# Editing an antibody Fv against a Pseudonocardia protein

The target was an endonuclease domain-containing protein from Pseudonocardia, possibly a single domain of it.

Target sequence: MVSGRVVDALVWADPRAGSPPETRLRLVLVLGGLPRPVPQHPVLDDARRTALWLDLAYPDHRLGIEYDGGGHFATPEAARADAGRHTRLVAAGWRVLRYTALDMHRRPDEIVAEVGQVLDHSRRDAAQRAVEIDSSR

Starting Fv, numbered sequentially along each chain: VH: EVQLVESGGGLVQPGGSLRLSCAASGFTFSNSHWHWVRQAPGKGLEWVAYITGNLKRTDYADSVKGRFTISADTSKNTAYLQMNSLRAEDTAVYYCARDEIIVEEAIYAGLDYWGQGTLVTVSS VL: DIQMTQSPSSLSASVGDRVTITCRASQDIYDDLAWYQQKPGKAPKLLIYSADTLQSGVPSRFSGSGSGTDFTLTISSLQPEDFATYYCQQLYWASGTFGQGTKVEIK

The predicted pose of the binder on its target:
Amino acid sequence: MVSGRVVDALVWADPRAGSPPETRLRLVLVLGGLPRPVPQHPVLDDARRTALWLDLAYPDHRLGIEYDGGGHFATPEAARADAGRHTRLVAAGWRVLRYTALDMHRRPDEIVAEVGQVLDHSRRDAAQRAVEIDSSR
Amino acid sequence: EVQLVESGGGLVQPGGSLRLSCAASGFTFSNSHWHWVRQAPGKGLEWVAYITGNLKRTDYADSVKGRFTISADTSKNTAYLQMNSLRAEDTAVYYCARDEIIVEEAIYAGLDYWGQGTLVTVSS
Amino acid sequence: DIQMTQSPSSLSASVGDRVTITCRASQDIYDDLAWYQQKPGKAPKLLIYSADTLQSGVPSRFSGSGSGTDFTLTISSLQPEDFATYYCQQLYWASGTFGQGTKVEIK
């Protein structure tokens, strides 16, 4: 709570700094010419009767994009929970890319290039599988 | 006032090349992308290509990929479409259009300004 | 690629009629849809974005609705100047695919 207000008060000298970090990350992607990601996307975890929530997602590509505020380093328990969450996402077939506020400030073009590479690779894989399935019939 | 003016259209033989220009005025590109959209005679609209305002990302319709190249010169506030290996099915009116991003919501606001169009005819 | 299918391809209506045009996407595009009006010999004009947000300067008789895969453009009381062709466009990818268009003719 207090640390969240300190982060708000230390909001980066970016004109968009009044928005949640996830919205700023979405803006980086959209201004970079990538598809608009879906905010707050659930990945169902039926075994635990709950959802794993992604900050931003490209569901057709099973790709999550998340703001890394560093909270998962706060305690050993937080780190373990974060690792467990990541494992469940991978087991569900999802890839997740994480970016810090510093990443968004210093290298927005590199974020766009990295996410774009994953999206472009995923499109090529889907197209190649479609050709291979058609050929094997 | 925002204006987009296309030029460079004309008659060309199959296999030929043309370069279209889109001169822009009245806005900055920091929150906008450039698009080319074409319309064959009597037909609907077909998206062709875009380039981001910072010039770092482009994409193309499958029908033109490898033959067309979008670029821009920010010092002239002008986008270009280089069209190579032209085919009869490329005959169309080519529009330049702006996609403004609504920064507050990080959404594409659609193509809010269009040029008048320039006709490209590919015929022997 | 996301395919956009409009219905109907054309319609005839009288001044004052309520007109509806539908657009269907081949996959979920959430609310990332725009509508355009094009008159003969002119460039298209943006009417609506985000499925239901009216572009500045567009008359309030135009409205949009829908989300996911099914979208509707409505003209609540058709005017003579609304005689045009209307297109939907998905905005989910920047490579925004258009519908094939709907021609609105006055009876």

All structures, and all verdicts on whether binding rose, fell or held, were computed rather than measured.

## Trial 1: Heavy position 52

The first edit put proline in place of heavy Thr52, which lay against target Gly32. It was predicted to be neutral, so the starting design remained the baseline. Proline kept the contact, although heavy Arg57 lost touch with target Gly33. The threonine hydroxyl apparently mattered little here.

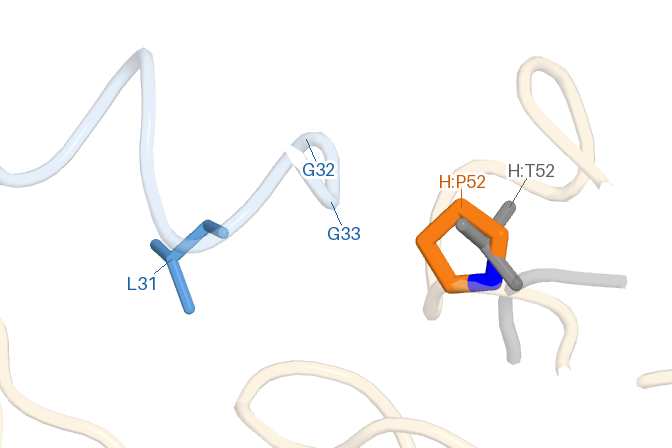
Proline in place of heavy Thr52 near target Leu31, Gly32 and Gly33, with the old side chain gray, the new one orange and target residues blue. The close-ups each come from a single predicted structure, whose polar contacts are dashed; some don't hold up in repeat predictions, and the text doesn't count them.

## Trial 2: Heavy 59 and light 32

This trial combined glutamine in place of heavy Asp59 with glutamate in place of light Asp32. The aspartates had formed salt bridges with target Arg123 and Arg36, respectively. The pair was expected to leave affinity about the same and was not kept.

The binder shifted, with Glu32 preserving the bridge to Arg36 and Gln59 finding no lasting partner. The Arg123 bridge therefore seemed dispensable, unless the other changes made up for it.

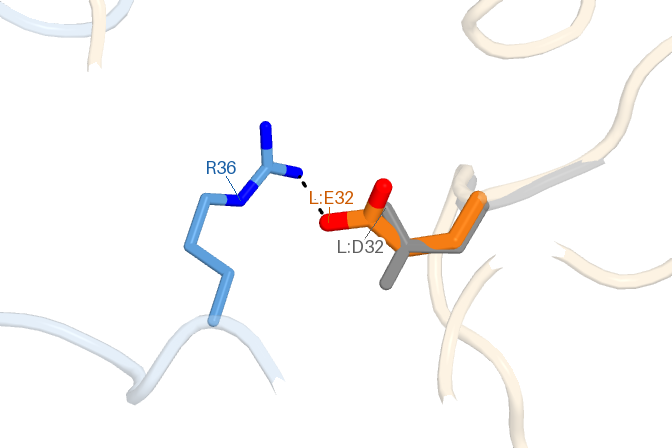
Glutamate in place of light Asp32 beside target Arg36, with the old binder overlaid on the new pose.

## Trial 3: Heavy position 106

In CDR-H3, heavy Ala106 rested on Arg26 and Leu27 of a target helix. With phenylalanine in place of Ala106, the design was predicted to bind about equally well, and the baseline stood.

The ring also reached target Thr23, but the binder moved, separating heavy Arg57 from target Gly33 and heavy Ile107 from target Arg36. Those losses may have cancelled the gain.

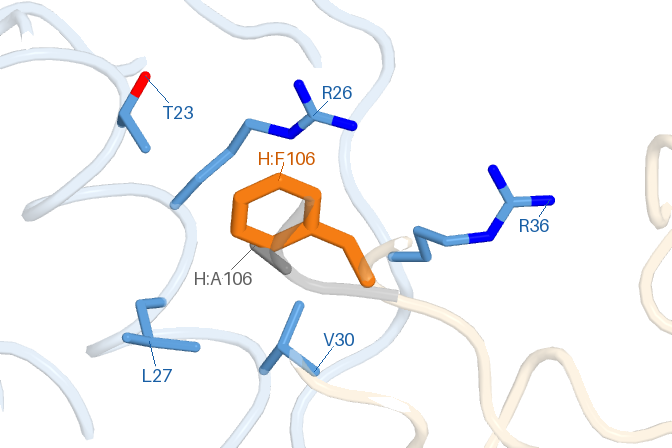
Phenylalanine in place of heavy Ala106, with target Thr23, Arg26, Leu27, Val30 and Arg36.

## Trial 4: Heavy position 103

Next came isoleucine in place of heavy Val103, which touched target Leu27. The edit was predicted to be neutral and was set aside. The longer side chain extended to target Leu31 as well, but this extra hydrophobic contact was perhaps too modest to matter.

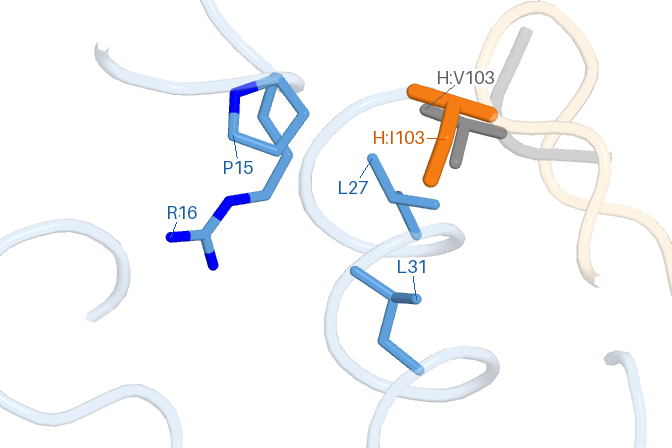
Isoleucine in place of heavy Val103, with target Pro15, Arg16, Leu27 and Leu31.

## Trial 5: Heavy position 106

This trial put tryptophan in place of heavy Ala106, the small residue against target Arg26 and Leu27. The design was predicted to bind worse and was dropped.

Its modelled placement was too uncertain for contacts to be assigned. Since phenylalanine had already shifted the binder, the larger indole may have exceeded the available room.

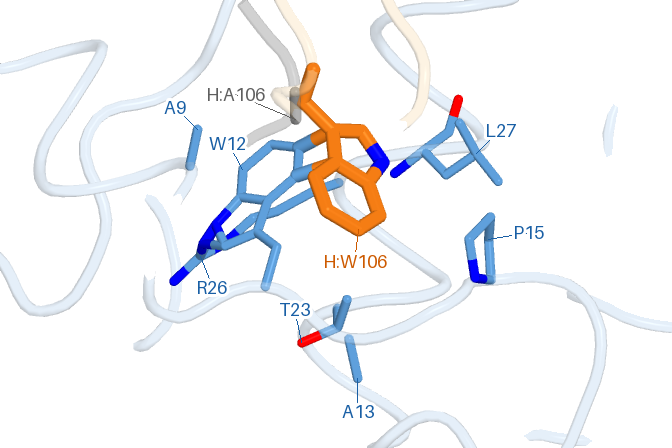
Tryptophan in place of heavy Ala106, with target residues including Trp12, Thr23, Arg26 and Leu27.

## Trial 6: Heavy position 108

Heavy Tyr108 lay against target Val30 and hydrogen-bonded to the backbone of Val30 and Leu34. Leucine in place of Tyr108 was expected to enhance affinity, and this design became the baseline.

Leucine gave up the hydrogen bonds but stayed on Val30, while heavy Asn31 gained contact with target Leu31. A buried hydroxyl must repay the cost of shedding water, so those bonds may have offered little net benefit. A smaller aliphatic side chain may also have let neighboring loops settle closer.

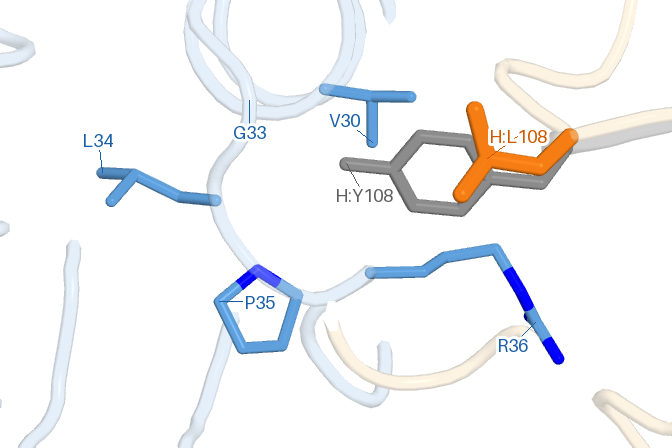
Leucine in place of heavy Tyr108, with target Val30, Gly33, Leu34, Pro35 and Arg36.

## Trial 7: Heavy 55 and 106

Glycine in place of heavy Leu55, which had no consistent target contact, accompanied proline in place of heavy Ala106, which touched target Arg26 and Leu27. Together they were predicted to be neutral, and neither was retained.

Gly55 stayed unengaged, while Pro106 added contact with target Val30. Heavy His33 exchanged its packing against target Leu31 for a hydrogen bond to that residue's backbone. The compact proline seemed to fit, though its own effect was not isolated.

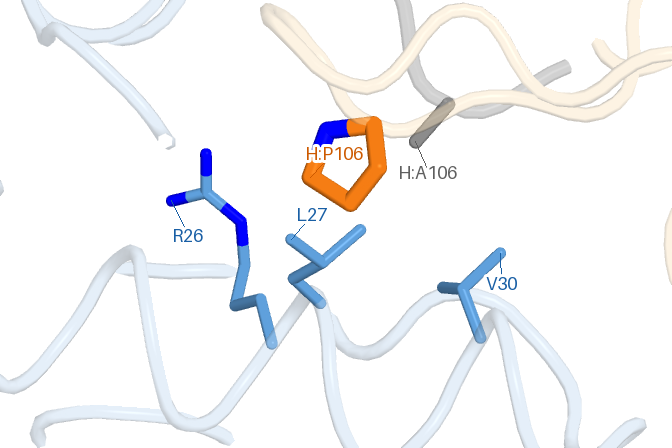
Proline in place of heavy Ala106, with target Arg26, Leu27 and Val30.

## Trial 8: Heavy 56 and 108

The edits were leucine in place of heavy Lys56, which lay against target Asp109, and tyrosine in place of heavy Leu108, which touched target Val30. Affinity was expected to stay roughly level, so the baseline did not change.

Tyr108 recovered its backbone hydrogen bonds, and Leu56 touched both Asp109 and target Val112. Heavy Arg57 also reached Val112, while heavy Asn54 moved its hydrogen bond from Asp109 to the backbone of target Leu31. Because tyrosine had fared worse than leucine at 108, a gain at 56 may have offset its return.

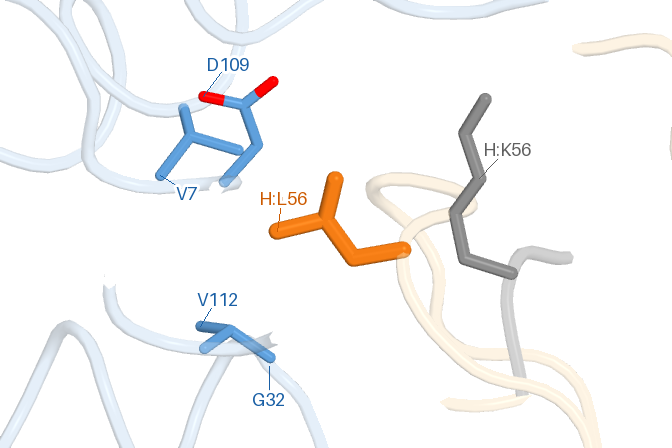
Leucine in place of heavy Lys56, with target Val7, Gly32, Asp109 and Val112.

## Trial 9: Light position 30

In CDR-L1, valine went in place of light Tyr30, whose side chain rested on target Val38. The edit was predicted to be deleterious and was discarded. Valine lost that contact and only grazed target Arg36, probably because it was too short to span the gap to this loop.

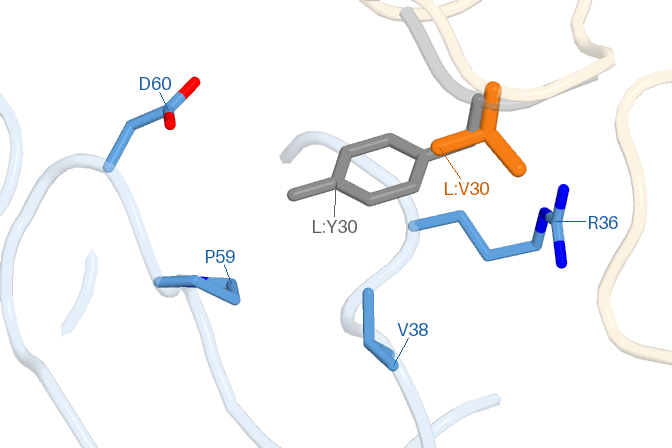
Valine in place of light Tyr30, with target Arg36, Val38, Pro59 and Asp60.

## Trial 10: Heavy position 57

Heavy Arg57 ran along target Gly33 and Leu34 in the baseline. Tyrosine in place of Arg57 was expected to reduce affinity sharply, and the arginine stayed.

The ring lay instead on target Gly32 and Val112 and hydrogen-bonded to the backbone of Asp109. Heavy Asn31 and Thr52 lost their contacts with target Leu31 and Gly32, and heavy Asn54 lost its bond to Asp109. The rigid ring probably disturbed its neighbors. It also removed a charge that had paired with target Asp120 in the starting design.

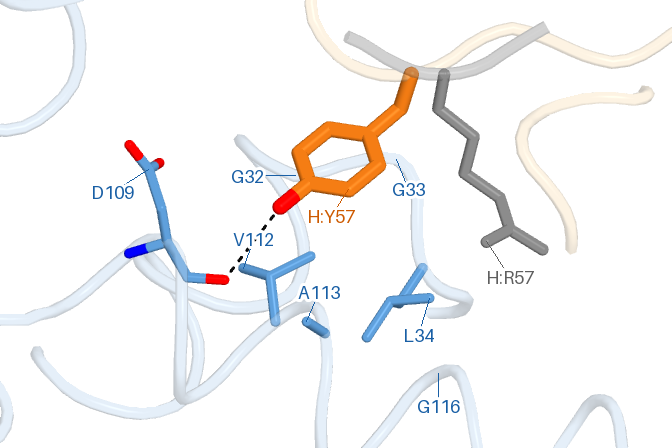
Tyrosine in place of heavy Arg57, with target residues including Gly32, Gly33, Leu34, Asp109 and Val112.

## Trial 11: Heavy 50 and 106

This trial paired valine in place of heavy Tyr50 with leucine in place of heavy Ala106. The tyrosine had hydrogen-bonded to the backbone of target Gly33, and the alanine had touched target Arg26 and Leu27. The design was predicted to bind worse and went no further.

Leu106 added target Thr23, but Val50 had no stable contact. Heavy Asn31 and Arg57 also parted from target Leu31 and Gly33. As position 106 had tolerated phenylalanine, losing Tyr50 was the likelier cause, though neither edit was tried alone.

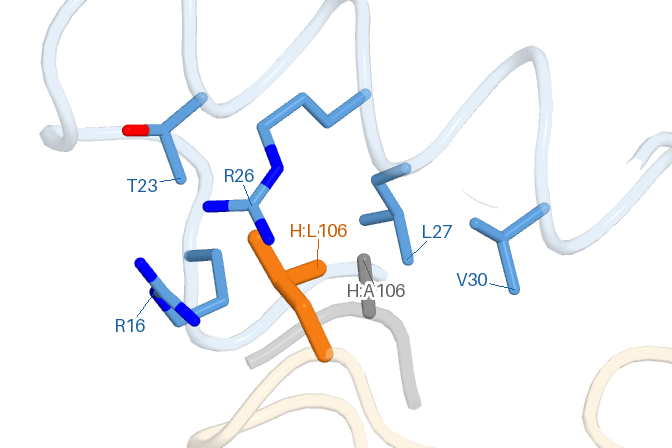
Leucine in place of heavy Ala106, with target Arg16, Thr23, Arg26, Leu27 and Val30.

## Trial 12: Heavy position 56

The next edit was tyrosine in place of heavy Lys56, which lay against target Asp109. It was predicted to be beneficial and joined Leu108 in the new baseline.

The ring spread across target Gly32, Pro108, Asp109 and Val112. As in trial 8, heavy Asn54 switched its hydrogen bond from Asp109 to the backbone of target Leu31, and heavy Arg57 reached Val112, this time leaving Gly33. Despite its aspartate, this patch was largely nonpolar, so a broad ring plausibly suited it better than a flexible, charged chain.

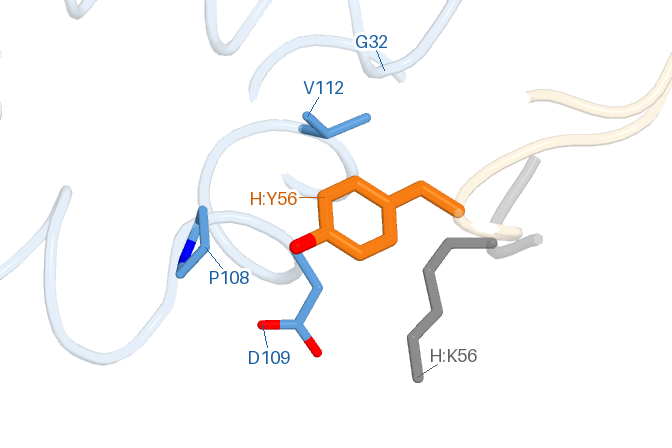
Tyrosine in place of heavy Lys56, with target Gly32, Pro108, Asp109 and Val112.

## Trial 13: Heavy 50 and light 32

Histidine in place of heavy Tyr50 came with tryptophan in place of light Asp32. The old residues had supplied a hydrogen bond to the backbone of target Gly33 and a salt bridge to target Arg36, respectively. The combination was predicted to bind far worse, leaving the baseline intact.

His50 only brushed Gly33, and heavy Arg57 slid from target Val112 back to Gly33. Trp32 lay against Arg36 without balancing its charge, and light Asp31 lost its own bridge to that arginine. Both polar sites were disrupted at once, so either edit could have been responsible.

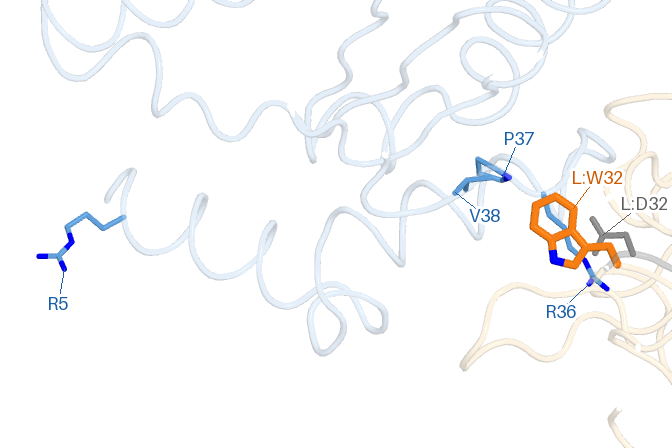
Tryptophan in place of light Asp32, with target Arg5, Arg36, Pro37 and Val38.

## Trial 14: Heavy 108 and light 28

The edits were methionine in place of heavy Leu108, which by then only grazed target Val30, and glutamate in place of light Asp28, which sat near the like charge of target Asp60. Together they were expected to enhance affinity, and both were carried forward.

Met108 settled against target Val30 and Gly33, while Glu28 made only marginal contact with Asp60. Heavy His33 traded packing on target Leu31 for a bond to its backbone, and heavy Ile101 left Val30. Flexible methionine may have filled the space better, or glutamate may have held its charge farther away; the trial could not separate these effects.

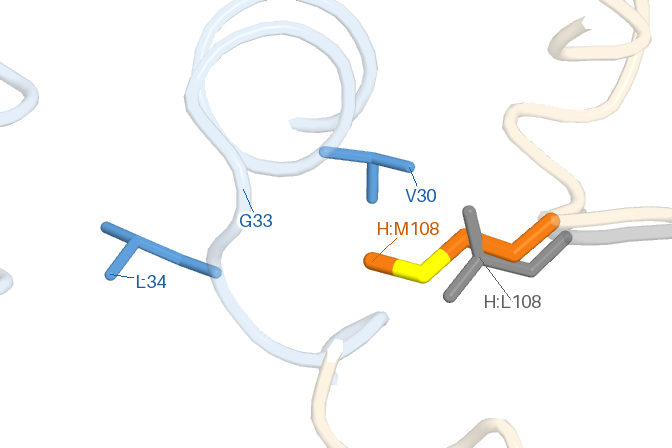
Methionine in place of heavy Leu108, with target Val30, Gly33 and Leu34.

## The best design

The design from trial 14 was the best overall, with tyrosine in place of heavy Lys56, methionine in place of heavy Tyr108 and glutamate in place of light Asp28. It was predicted to bind far better than the starting Fv, with a confidently modelled interface.

Final sequence: VH: EVQLVESGGGLVQPGGSLRLSCAASGFTFSNSHWHWVRQAPGKGLEWVAYITGNLYRTDYADSVKGRFTISADTSKNTAYLQMNSLRAEDTAVYYCARDEIIVEEAIMAGLDYWGQGTLVTVSS VL: DIQMTQSPSSLSASVGDRVTITCRASQEIYDDLAWYQQKPGKAPKLLIYSADTLQSGVPSRFSGSGSGTDFTLTISSLQPEDFATYYCQQLYWASGTFGQGTKVEIK

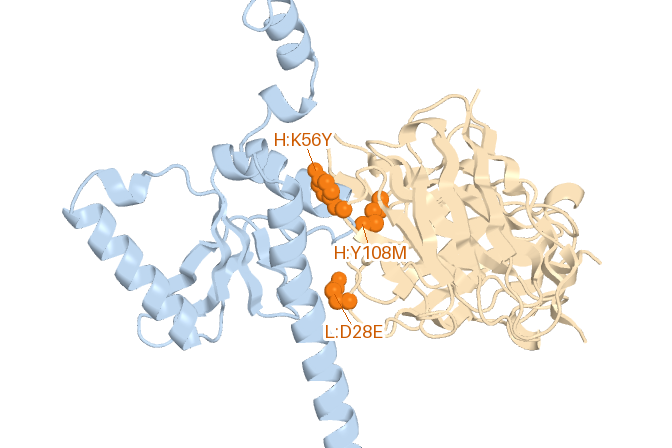
The final complex, with the target pale blue, the binder pale orange and side chains that differ from the start shown as orange spheres.

## What this target wants from a binder

The modelled interface centered on the target helix and loop from Arg26 to Val38, flanked by the helical surface from Pro108 to Arg123. The predictions favored a nonpolar, non-aromatic side chain at heavy 108 against target Val30, and tyrosine at heavy 56 over target Pro108 and Val112. They also favored keeping heavy Arg57, which ended up paired with target Asp120, and light Tyr30, which reached target Val38.

Less certainly, since the evidence came from paired edits, they favored heavy Tyr50 for its bond to the target Gly33 backbone and an acid at light 32, although that residue's bridge to target Arg36 was absent from the final model. Heavy His33 and Asn54 bonded to the target backbone, and light Trp93 covered target Pro35, Leu119 and Arg123, but none was varied.

The predictions disfavored tryptophan at heavy 106, tyrosine at heavy 57 and shortening light Tyr30 to valine. Extra contacts from heavy 103 or 106 brought no predicted gain, so modest hydrophobic side chains appeared sufficient against target Leu27.